# Side-chain substitutions in an antibody Fv against cofilin

A phenylalanine on a helix of Mycosarcoma maydis cofilin is the only aromatic residue in a binding site otherwise rich in acidic and polar side chains. This actin-binding protein is the target of the antibody Fv examined here. All structures and outcomes are predictions, with no experimental measurement behind them.

Target sequence: MSSGVKVSQECLDKFQELKLGKKIKYIIYSLNDKNTEIVVQNTSTSTSYDDFLAELPPTECRYAIYDFEYEKGDAGKRNKICFFSWSPDDAKIKPKMVFASSKDALRKALVGISTEIQGTDFSEVSYDTVLDKVSRSTF

Starting design: VH: QVQLVQSGAEVKKPGASVKVSCKAFGYKFTNYAMHWVRQAPGQGLEWVGWIIPFFGSTNYAQKFQGRVTMTRDTSISTAYMELSRLRSDDTAVYYCARSGGSYSALDIWGQGTMVTVSS VL: DIQMTQSPSSVSASVGDRVTIACRASESISNYLNWYQQRPGKAPQLLIYAASKLESGVPSRFSGSGSGTDFTLTINSLQPEDFATYYCQQGQNGRLTFGGGTKLEIK

Predicted structure:
């Protein structure tokens, strides 16, 4: 059941820029200070996955979109749009509950996501973990 | 108590290398990015790079690319910065500093390590 | 790299004064702007993060404002311990750049 949290229009607009323009490589979303709306916290053109990981705070929750590029054998380079739900173990309980109940509102609004990643620590969002998940899907 | 404790001052000749250590206390070392920032005498702050201790992955400022190596030993919660082919203008205090969030704010700083490069 | 221009480079003021320090980014950094205080011979200390949020333990006489490219640190009613050097820092994309610093001196 959703928390009733709204999704700002900027969340959708930046997602479309990522899908269509390919200049934005990742988007960080957060709840606003009052927990009433999901907002864009940052966008980046960086192609470094480690730059993205460096933006995941150890004590706060974030949603994210990463346009994940990888090589699939003889098929060449592939891209998969990955949705991240970052809910680290050291985040406070009430924020984690609001974050969990608000996920569907954002996830449903972001059409075209191919892979979902749940992360509570770096091991669950490592490059290799994501690579394994995106590589298992058919094209 | 959360703190970062750095190794002692170093005096080096041009062309040598220096390796500064930074030991973390009171928090989960692998969960936070570690930055290195330097300050030449009487000058401002200059970012050198960061390491993610969990993975050992690094990001260096362009100016230092090819001369700096950042590493860590997670078993002793210690980060390292090695700067090679030292020049006199590398004389500076080198700080380690922890980043705790998506704003790349540096919330905990080491005491600094003076590196003097002179012939 | 994103350039950070900080002004003034120094300012002389008295206890009780209000001081405003400006910081400008060469391109938008949203609210990824942090402020540090550095007392002589000491490591910098985080004052303000995310442009306007006070770090724990920082007195309320410090405030930050701005977004995008133009940012301001304001110190209301200066205290003797506030005479130090102040730096802004951008953290967009995890690649940091500092302003040149503002030295706040007592009259």
């Amino acid at each position: 059941m959703s928390s009733g949290v709204k999704v700002s229009q900027e969340c959708l607009d930046k997602f479309q820029e990522l899908k269509l323009g390919k200049k934005i490589k990742y988007i960080i979303y957060s709840l606003n200070d009052k927990n009433t709306e999901i907002v864009v916290q940052n966008t980046s053109t960086s192609t470094s996955y480690d730059d993205f990981l460096a933006e995941l705070p150890p004590t706060e929750c974030r949603y994210a979109i990463y346009d994940f590029e990888y090589e699939k054998g003889d098929a060449g380079k592939r891209n998969k749009i990955c949705f991240f739900s970052w809910s680290p173990d050291d985040a406070k309980i009430k924020p984690k509950m609001v974050f969990a109940s608000s996920k569907d509102a954002l996830r449903k609004a972001l059409v075209g996501i191919s892979t979902e990643i749940q992360g509570t620590d770096f091991s669950e969002v490592s490059y290799d973990t994501v690579l394994d998940k995106v590589s298992r899907s058919t094209f | 108590q959360v703190q970062l404790v750095q190794s002692g001052a170093e005096v080096k000749k041009p062309g040598a290398s220096v390796k500064v250590s930074c030991k973390a206390f009171g928090y989960k070392f692998t969960n936070y990015a570690m930055h290195w920032v330097r300050q030449a005498p009487g000058q401002g702050l200059e970012w050198v790079g960061w390491i993610i201790p969990f993975f050992g992955s690094t990001n260096y400022a362009q100016k230092f690319q090819g001369r700096v190596t950042m590493t860590r030993d997670t078993s002793i919660s210690t980060a390292y910065m090695e700067l090679s082919r030292l020049r006199s203008d590398d004389t500076a205090v080198y700080y380690c500093a922890r980043s705790g969030g998506s704003y790349s704010a540096l919330d905990i700083w080491g005491q600094g390590t003076m590196v003097t490069v002179s012939s | 790299d994103i350039q950070m221009t900080q002004s003034p480079s120094s300012v002389s003021a008295s206890v009780g004064d209000r001081v405003t320090i400006a910081c400008r980014a060469s391109e938008s950094i949203s609210n990824y702007l942090n402020w540090y205080q550095q007392r002589p011979g000491k490591a910098p200390q985080l004052l303000i993060y995310a442009a306007s949020k006070l770090e724990s333990g920082v007195p309320s006489r410090f405030s930050g404002s701005g977004s995008g490219t133009d940012f301001t640190l304001t110190i209301n009613s200066l205290q003797p311990e506030d005479f130090a050097t102040y730096y802004c820092q951008q953290g967009q994309n995890g690649r940091l750049t500092f302003g040149g610093g503002t030295k706040l001196e007592i009259k």

Numbering is sequential along each chain and follows no antibody scheme. Binder residues are marked VH or VL, and all other numbered residues belong to cofilin. Each mutant is made from the running best, initially the starting design, and its substitutions are carried forward only where stated.

## VH Tyr32 to Ser

VH Tyr32, in CDR-H1, rests against cofilin's Pro58. The computed result for serine is far weaker binding. Serine only grazes the proline, and the salt bridge from VH Lys28 to Asp90 disappears. New contacts elsewhere apparently cannot replace the ring's packing.

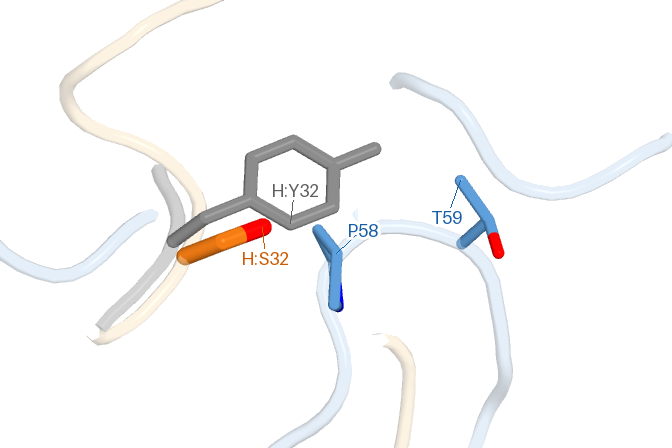
VH Tyr32 to Ser, with the old side chain in gray, the new in orange, and target Pro58 and Thr59 in blue. These views use one predicted model apiece and draw its polar contacts as dashes; the description keeps to bonds found in a majority of the models.

## VH Asn31 to Arg and VH Ser102 to Asp

VH Asn31 touches Pro58, while VH Ser102, in CDR-H3, hydrogen-bonds to Arg62. This pair of substitutions likely makes a far poorer binder than the running best. No reliable pose emerges. Aspartate might be repelled by nearby Glu55 and Glu60, but the bulky arginine could equally be responsible.

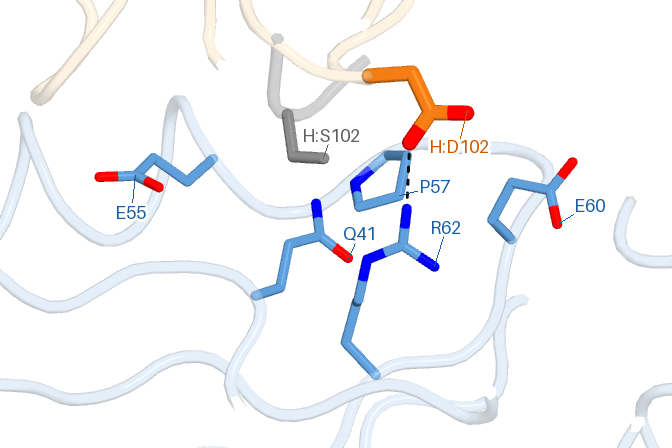
VH Ser102 to Asp, with target Glu55, Glu60 and Arg62.

## VH Gly101 to Trp and VL Tyr32 to Ala

VH Gly101 brushes Ala54 and Pro57. VL Tyr32, in CDR-L1, hydrogen-bonds to Gln41 and Glu55 and lies against Gln41 and Asn42. Relative to the running best, these substitutions make the predicted interaction much weaker. The mutant cannot be placed with confidence. Crowding by tryptophan and loss of the tyrosine's contacts are both plausible causes.

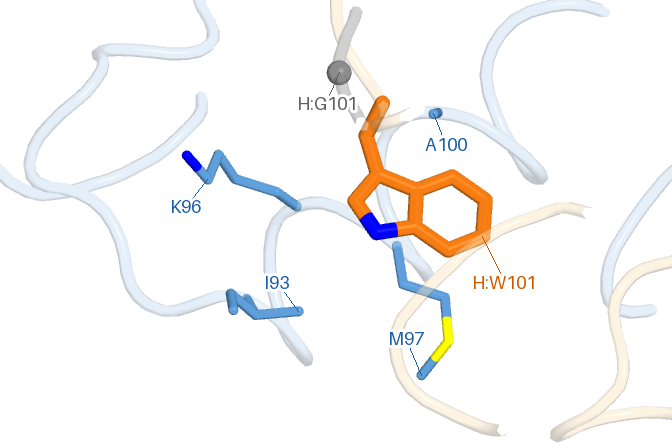
VH Gly101 to Trp, with the old binder laid onto the new pose beside target Ile93, Lys96, Met97 and Ala100.

## VH Lys28 to Asn

VH Lys28, in CDR-H1, forms a salt bridge with Asp90. Introduced here, asparagine is a setback for predicted binding. It makes no lasting target contact, presumably because a short, neutral amide has neither the reach nor the charge to hold the aspartate.

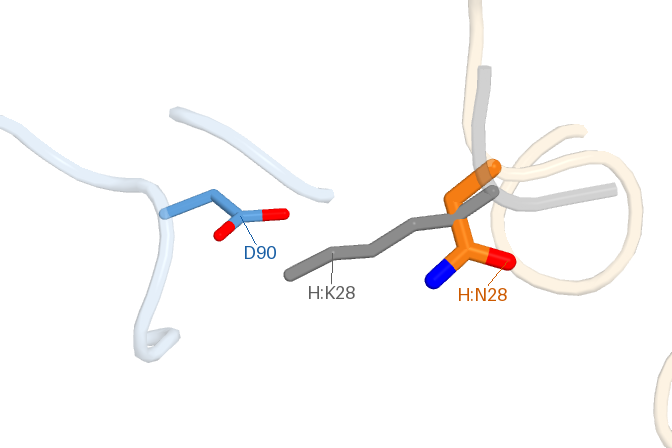
VH Lys28 to Asn, with target Asp90.

## VH Phe55 to Arg and VL Ala51 to Thr

VH Phe55, in CDR-H2, nestles against Leu53, Phe122 and Ser126, whereas VL Ala51, in CDR-L2, has no stable contact. Much weaker binding is computed for the pair. The pose is uncertain. Placing a charge on a largely hydrophobic patch is a likely cost, although threonine may contribute.

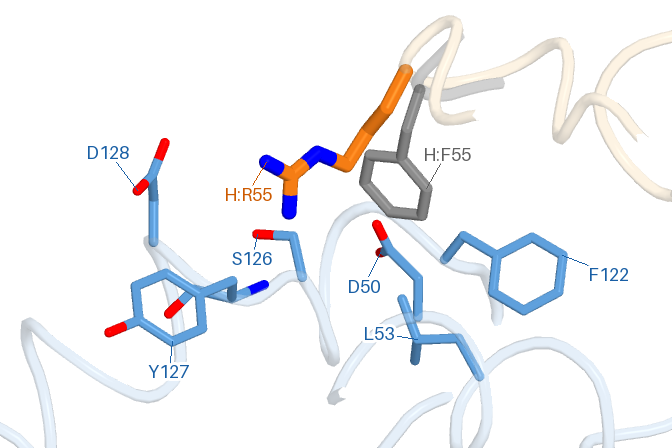
VH Phe55 to Arg, with target Asp50, Leu53, Phe122 and Ser126.

## VL Arg95 to Tyr

VL Arg95, in CDR-L3, makes no persistent contact with cofilin. With tyrosine here, the binder is likely on par with the running best. The ring also fails to engage the target, which is consistent with the unchanged outcome.

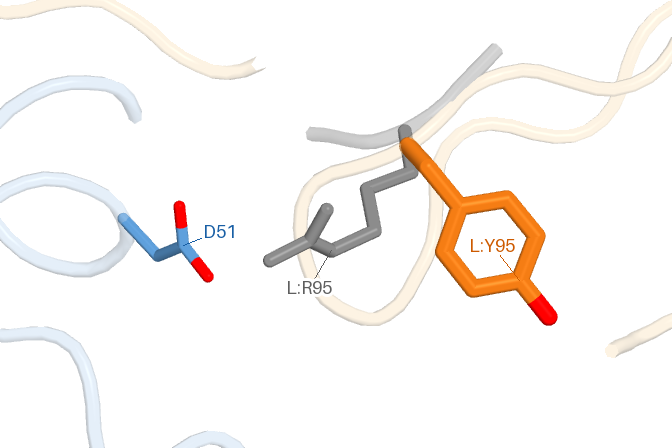
VL Arg95 to Tyr, with target Asp51.

## VL Gln92 to Tyr

VL Gln92, in CDR-L3, hydrogen-bonds to Asn42 on a cofilin strand. Relative to the running best, tyrosine makes the modelled interaction far weaker. No dependable pose is found. The interface as it stands may rely on the glutamine's hydrogen bond, which a rigid ring would struggle to reproduce.

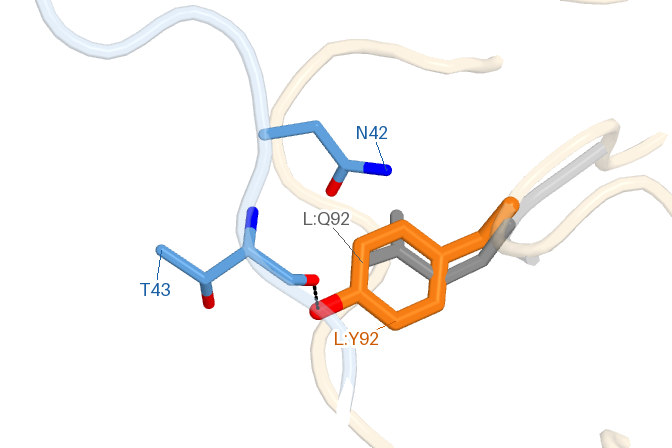
VL Gln92 to Tyr, with target Asn42 and Thr43.

## VH Tyr32 to Phe and VL Arg95 to Asn

VH Tyr32 leans on Pro58, and VL Arg95 has no steady partner. Introduced together, phenylalanine and asparagine are expected to set binding back. Phenylalanine preserves the proline contact and asparagine stays unengaged, but VH Ser102 loses its hydrogen bond to Arg62. That loss may matter, though it cannot be assigned to either substitution.

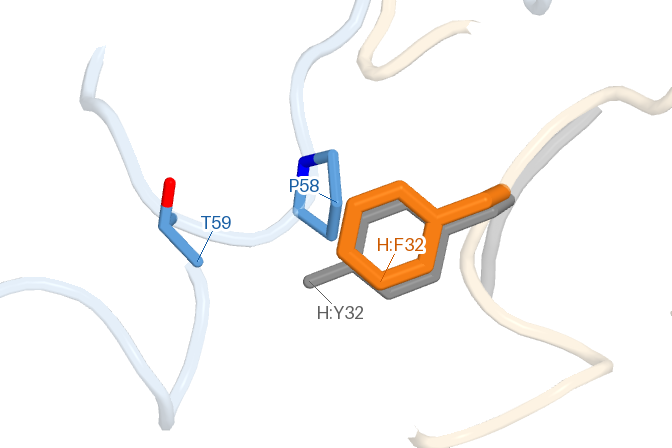
VH Tyr32 to Phe, with target Pro58 and Thr59.

## VL Lys53 to Arg

VL Lys53, in CDR-L2, makes a salt bridge with Asp33. Computed binding with arginine is probably weaker. The salt bridge survives and VL Tyr32 gains a hydrogen bond to Asn42, so the contacts do not explain the apparent decline.

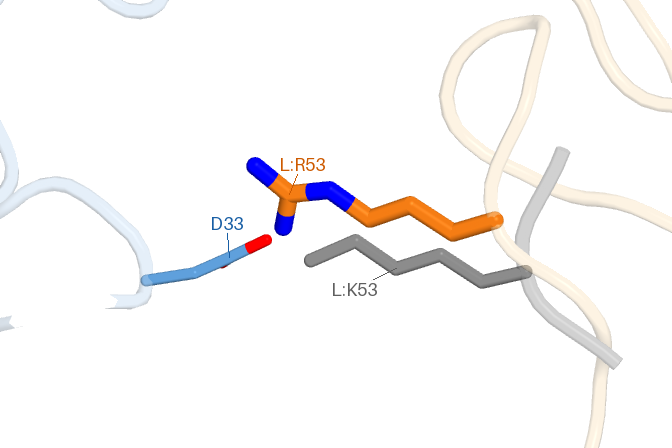
VL Lys53 to Arg, with target Asp33.

## VH Phe54 to Tyr and VL Gln92 to Tyr

VH Phe54, in CDR-H2, covers Phe122 and Ser123, while VL Gln92 bonds to Asn42. The double mutant is likely a much poorer binder than the running best. Its placement is unresolved. The VL substitution was highly unfavorable alone and could account for the result, leaving the effect of the VH tyrosine unknown.

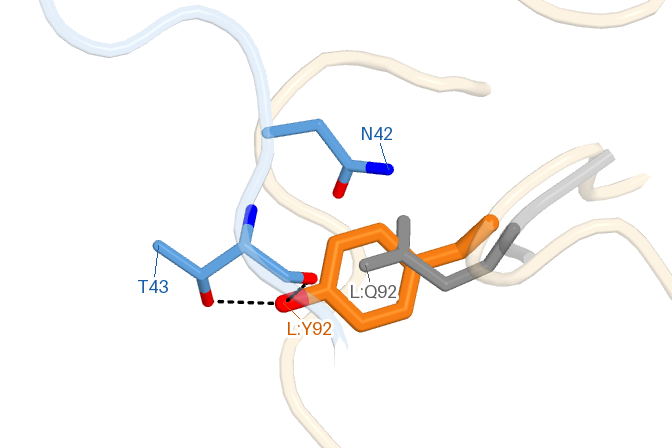
VL Gln92 to Tyr in the double mutant, with target Asn42 and Thr43.

## VL Arg95 to Gln

VL Arg95 lies in the vicinity of Asp51 without holding it. Relative to the running best, glutamine makes the predicted interaction stronger, and it is carried forward. Glutamine has no stable target contact either, so the contacts leave this gain unexplained.

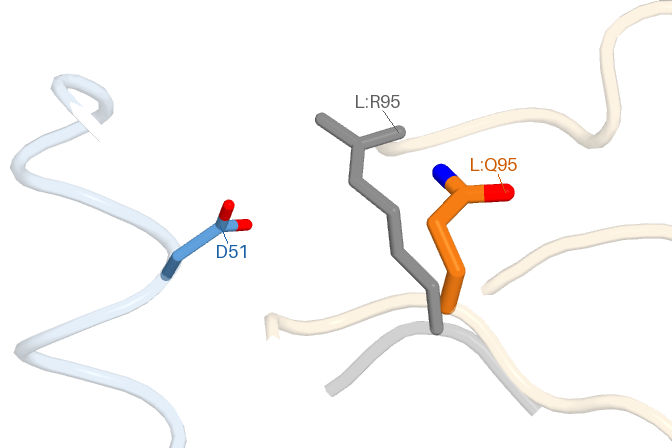
VL Arg95 to Gln, with target Asp51.

## VH Asn31 to Ser

VH Asn31, in CDR-H1, sits against Pro58. Introduced into this binder, serine is a neutral change for predicted binding. It touches the same proline, suggesting that either small polar side chain serves here.

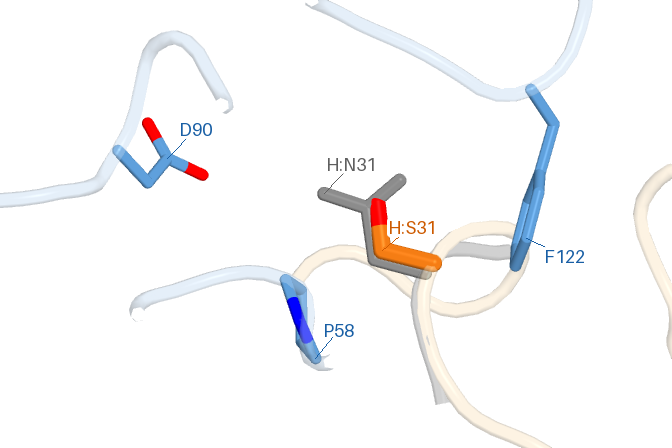
VH Asn31 to Ser, with target Pro58, Asp90 and Phe122.

## VH Asn31 to Ser and VH Ser104 to Phe

VH Asn31 contacts Pro58, whereas VH Ser104, in CDR-H3, has no regular partner. Tighter binding is computed for the pair, and both substitutions join the running best. VH Ser31 keeps the proline contact, VH Phe104 settles on Ala54 and Glu55, and VL Asn93 gains a hydrogen bond to the Thr45 backbone. Since serine alone was neutral, the gain probably comes from the ring covering more of the helix.

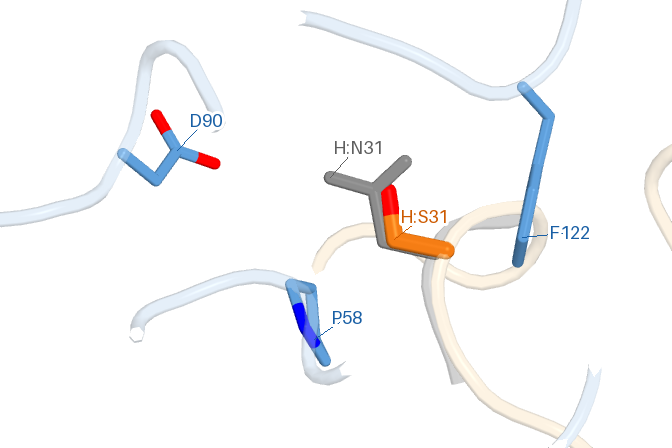
VH Asn31 to Ser in the double mutant, with target Pro58, Asp90 and Phe122.

## VH Trp50 to Lys and VL Asn93 to Thr

VH Trp50, in CDR-H2, spans Asp50, Asp51 and Ala54. VL Asn93, in CDR-L3, hydrogen-bonds to Ser44 and the Thr45 backbone. This mutant is likely a slightly poorer binder than the running best. Lysine forms a salt bridge with Asp51, threonine disengages, and neighboring hydrogen bonds rearrange, with VH Ser102 releasing Arg62. The new charge pair may offset only part of what is lost.

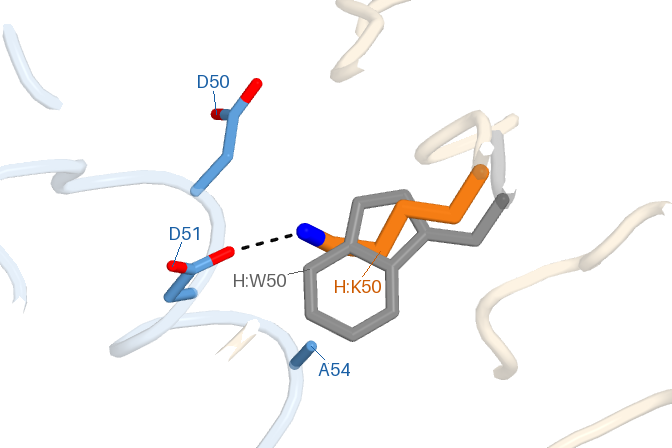
VH Trp50 to Lys, with target Asp50, Asp51 and Ala54.

## VH Ala33 to Val and VL Gln95 to Arg

Neither VH Ala33, in CDR-H1, nor VL Gln95 touches cofilin consistently. Relative to the running best, valine and the restored arginine make the predicted interaction stronger, and both are retained. Valine reaches Ala54, while arginine remains unengaged. VL Gln92 adds a backbone hydrogen bond to Asn42 as VL Asn93 lets go of Ser44 and Thr45. Valine is not tested alone, but its nonpolar packing is the likelier cause, given that glutamine earlier outperformed arginine.

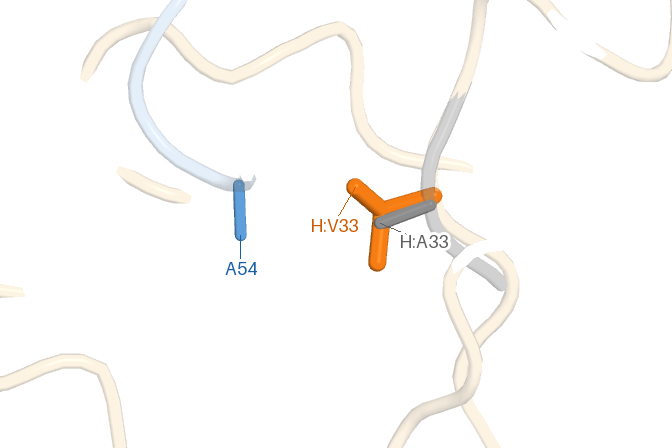
VH Ala33 to Val, with target Ala54.

## VH Phe55 to Arg

VH Phe55 still lies against Leu53, Phe122 and Ser126. Introduced alone, arginine is a setback for modelled binding. It abandons that patch for a salt bridge with Asp50, while VH Trp50 and VH Ile52 lose Ala54 and the isoleucine also loses Phe122. The charge pair seems a poor exchange for hydrophobic packing.

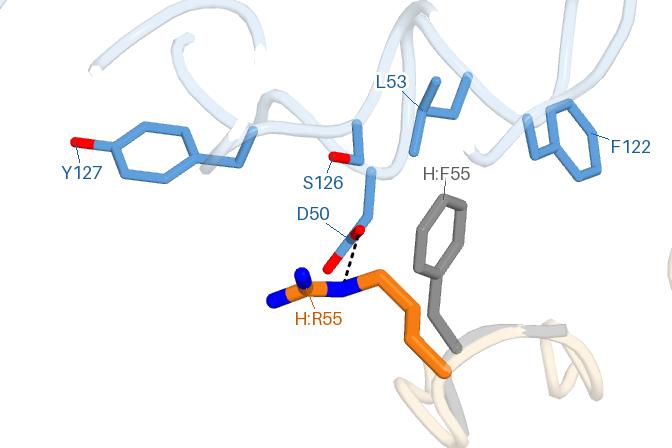
VH Phe55 to Arg, with target Asp50, Leu53, Phe122 and Ser126.

## VH Phe54 to Tyr and VL Gln92 to Tyr, revisited

VH Phe54 contacts Phe122 and Ser123, and VL Gln92 now hydrogen-bonds to Asn42 and the Thr43 backbone. Computed binding with both tyrosines is essentially unaltered. VH Tyr54 preserves the aromatic packing, but VL Tyr92 only skims the strand. VH Ser102 and VH Tyr103 gain hydrogen bonds to the Glu55 backbone and Gln41, respectively. This pair was very damaging earlier, so the packing since added around Ala54 may reduce dependence on the glutamine.

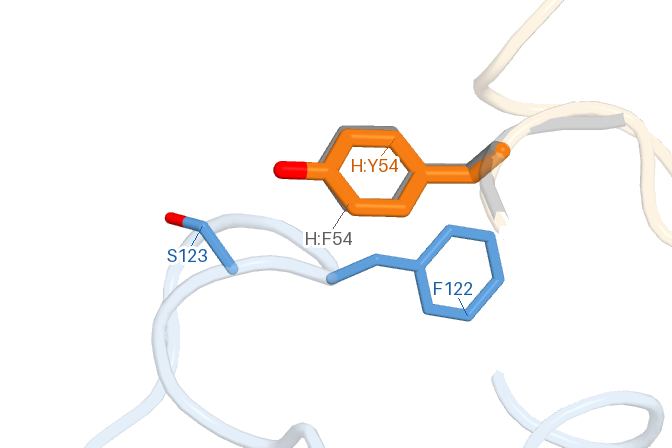
VH Phe54 to Tyr, with target Phe122 and Ser123.

## VH Trp50 to Asn and VH Ile52 to Phe

In CDR-H2, VH Trp50 covers Asp50, Asp51 and Ala54, and VH Ile52 meets Asp50, Ala54 and Phe122. With both replaced, the binder is likely poorer than the running best. Phenylalanine contacts Leu53, Ala54 and Phe122, but asparagine finds no steady partner. VH Val33 loses Ala54, and VH Lys28 loses Asp90. Either removing the indole or enlarging its neighbor could disturb the fit.

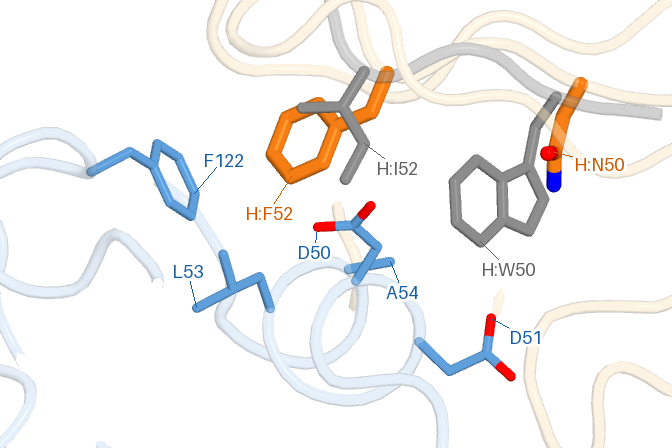
VH Trp50 to Asn and VH Ile52 to Phe, with target Asp50, Asp51, Leu53, Ala54 and Phe122.

## VH Phe104 to His

VH Phe104 rests on Ala54 and Glu55. Relative to the running best, histidine makes the predicted interaction neither stronger nor weaker. It keeps Ala54, although the Glu55 contact and some packing elsewhere lapse. A ring over the alanine therefore appears sufficient, even a more polar one.

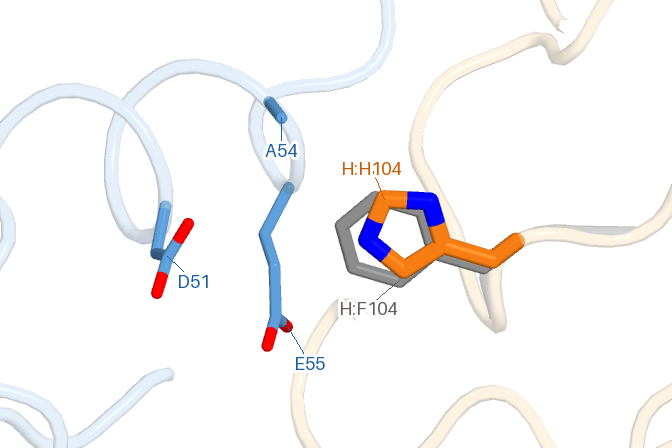
VH Phe104 to His, with target Asp51, Ala54 and Glu55.

## The resulting design

The best design overall carries VH Asn31 to Ser, VH Ala33 to Val and VH Ser104 to Phe, with VL back at its starting sequence. It is predicted to bind far better than the starting design, and its interface is modelled with confidence.

Final design: VH: QVQLVQSGAEVKKPGASVKVSCKAFGYKFTSYVMHWVRQAPGQGLEWVGWIIPFFGSTNYAQKFQGRVTMTRDTSISTAYMELSRLRSDDTAVYYCARSGGSYFALDIWGQGTMVTVSS VL: DIQMTQSPSSVSASVGDRVTIACRASESISNYLNWYQQRPGKAPQLLIYAASKLESGVPSRFSGSGSGTDFTLTINSLQPEDFATYYCQQGQNGRLTFGGGTKLEIK

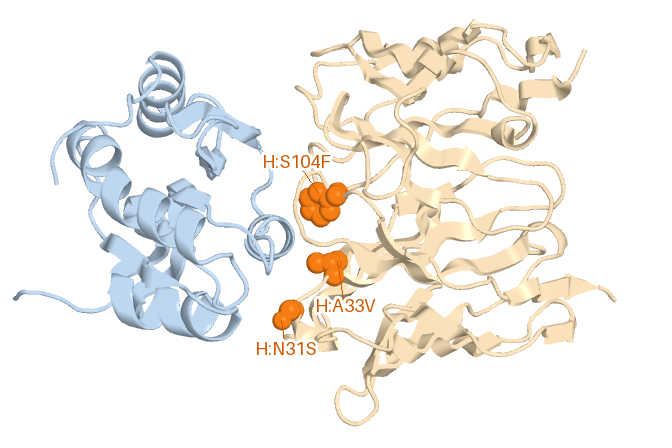
The whole final complex, with cofilin in pale blue, the binder in pale orange and the side chains that differ from the start as orange spheres.

## What cofilin asks of a binder

The predictions favor close packing over the cofilin helix at Ala54. VH Trp50 and VH Ile52 provide it from the outset, and the improved designs extend it with a small branched side chain at VH 33 and a ring, phenylalanine or histidine, at VH 104. The adjoining patch around Phe122 suits aromatic residues at VH 54 and VH 55. Pro58 is best served by tyrosine at VH 32, while VH 31 accepts asparagine or serine.

Around this core, the favored designs keep lysines at VH 28 and VL 53 opposite Asp90 and Asp33. They also keep hydrogen bonds from VH Ser102 to Arg62, from VL Tyr32 to Gln41 and Glu55, and from VL Gln92 to Asn42, although the glutamine seems less critical once the helix is better covered.

The predictions disfavor shrinking the interface aromatics, removing the charge at VH 28, and exchanging packing rings for basic residues. Acidic as this site is, neither mutant that gains a salt bridge to Asp50 or Asp51 at the expense of a ring is expected to bind better.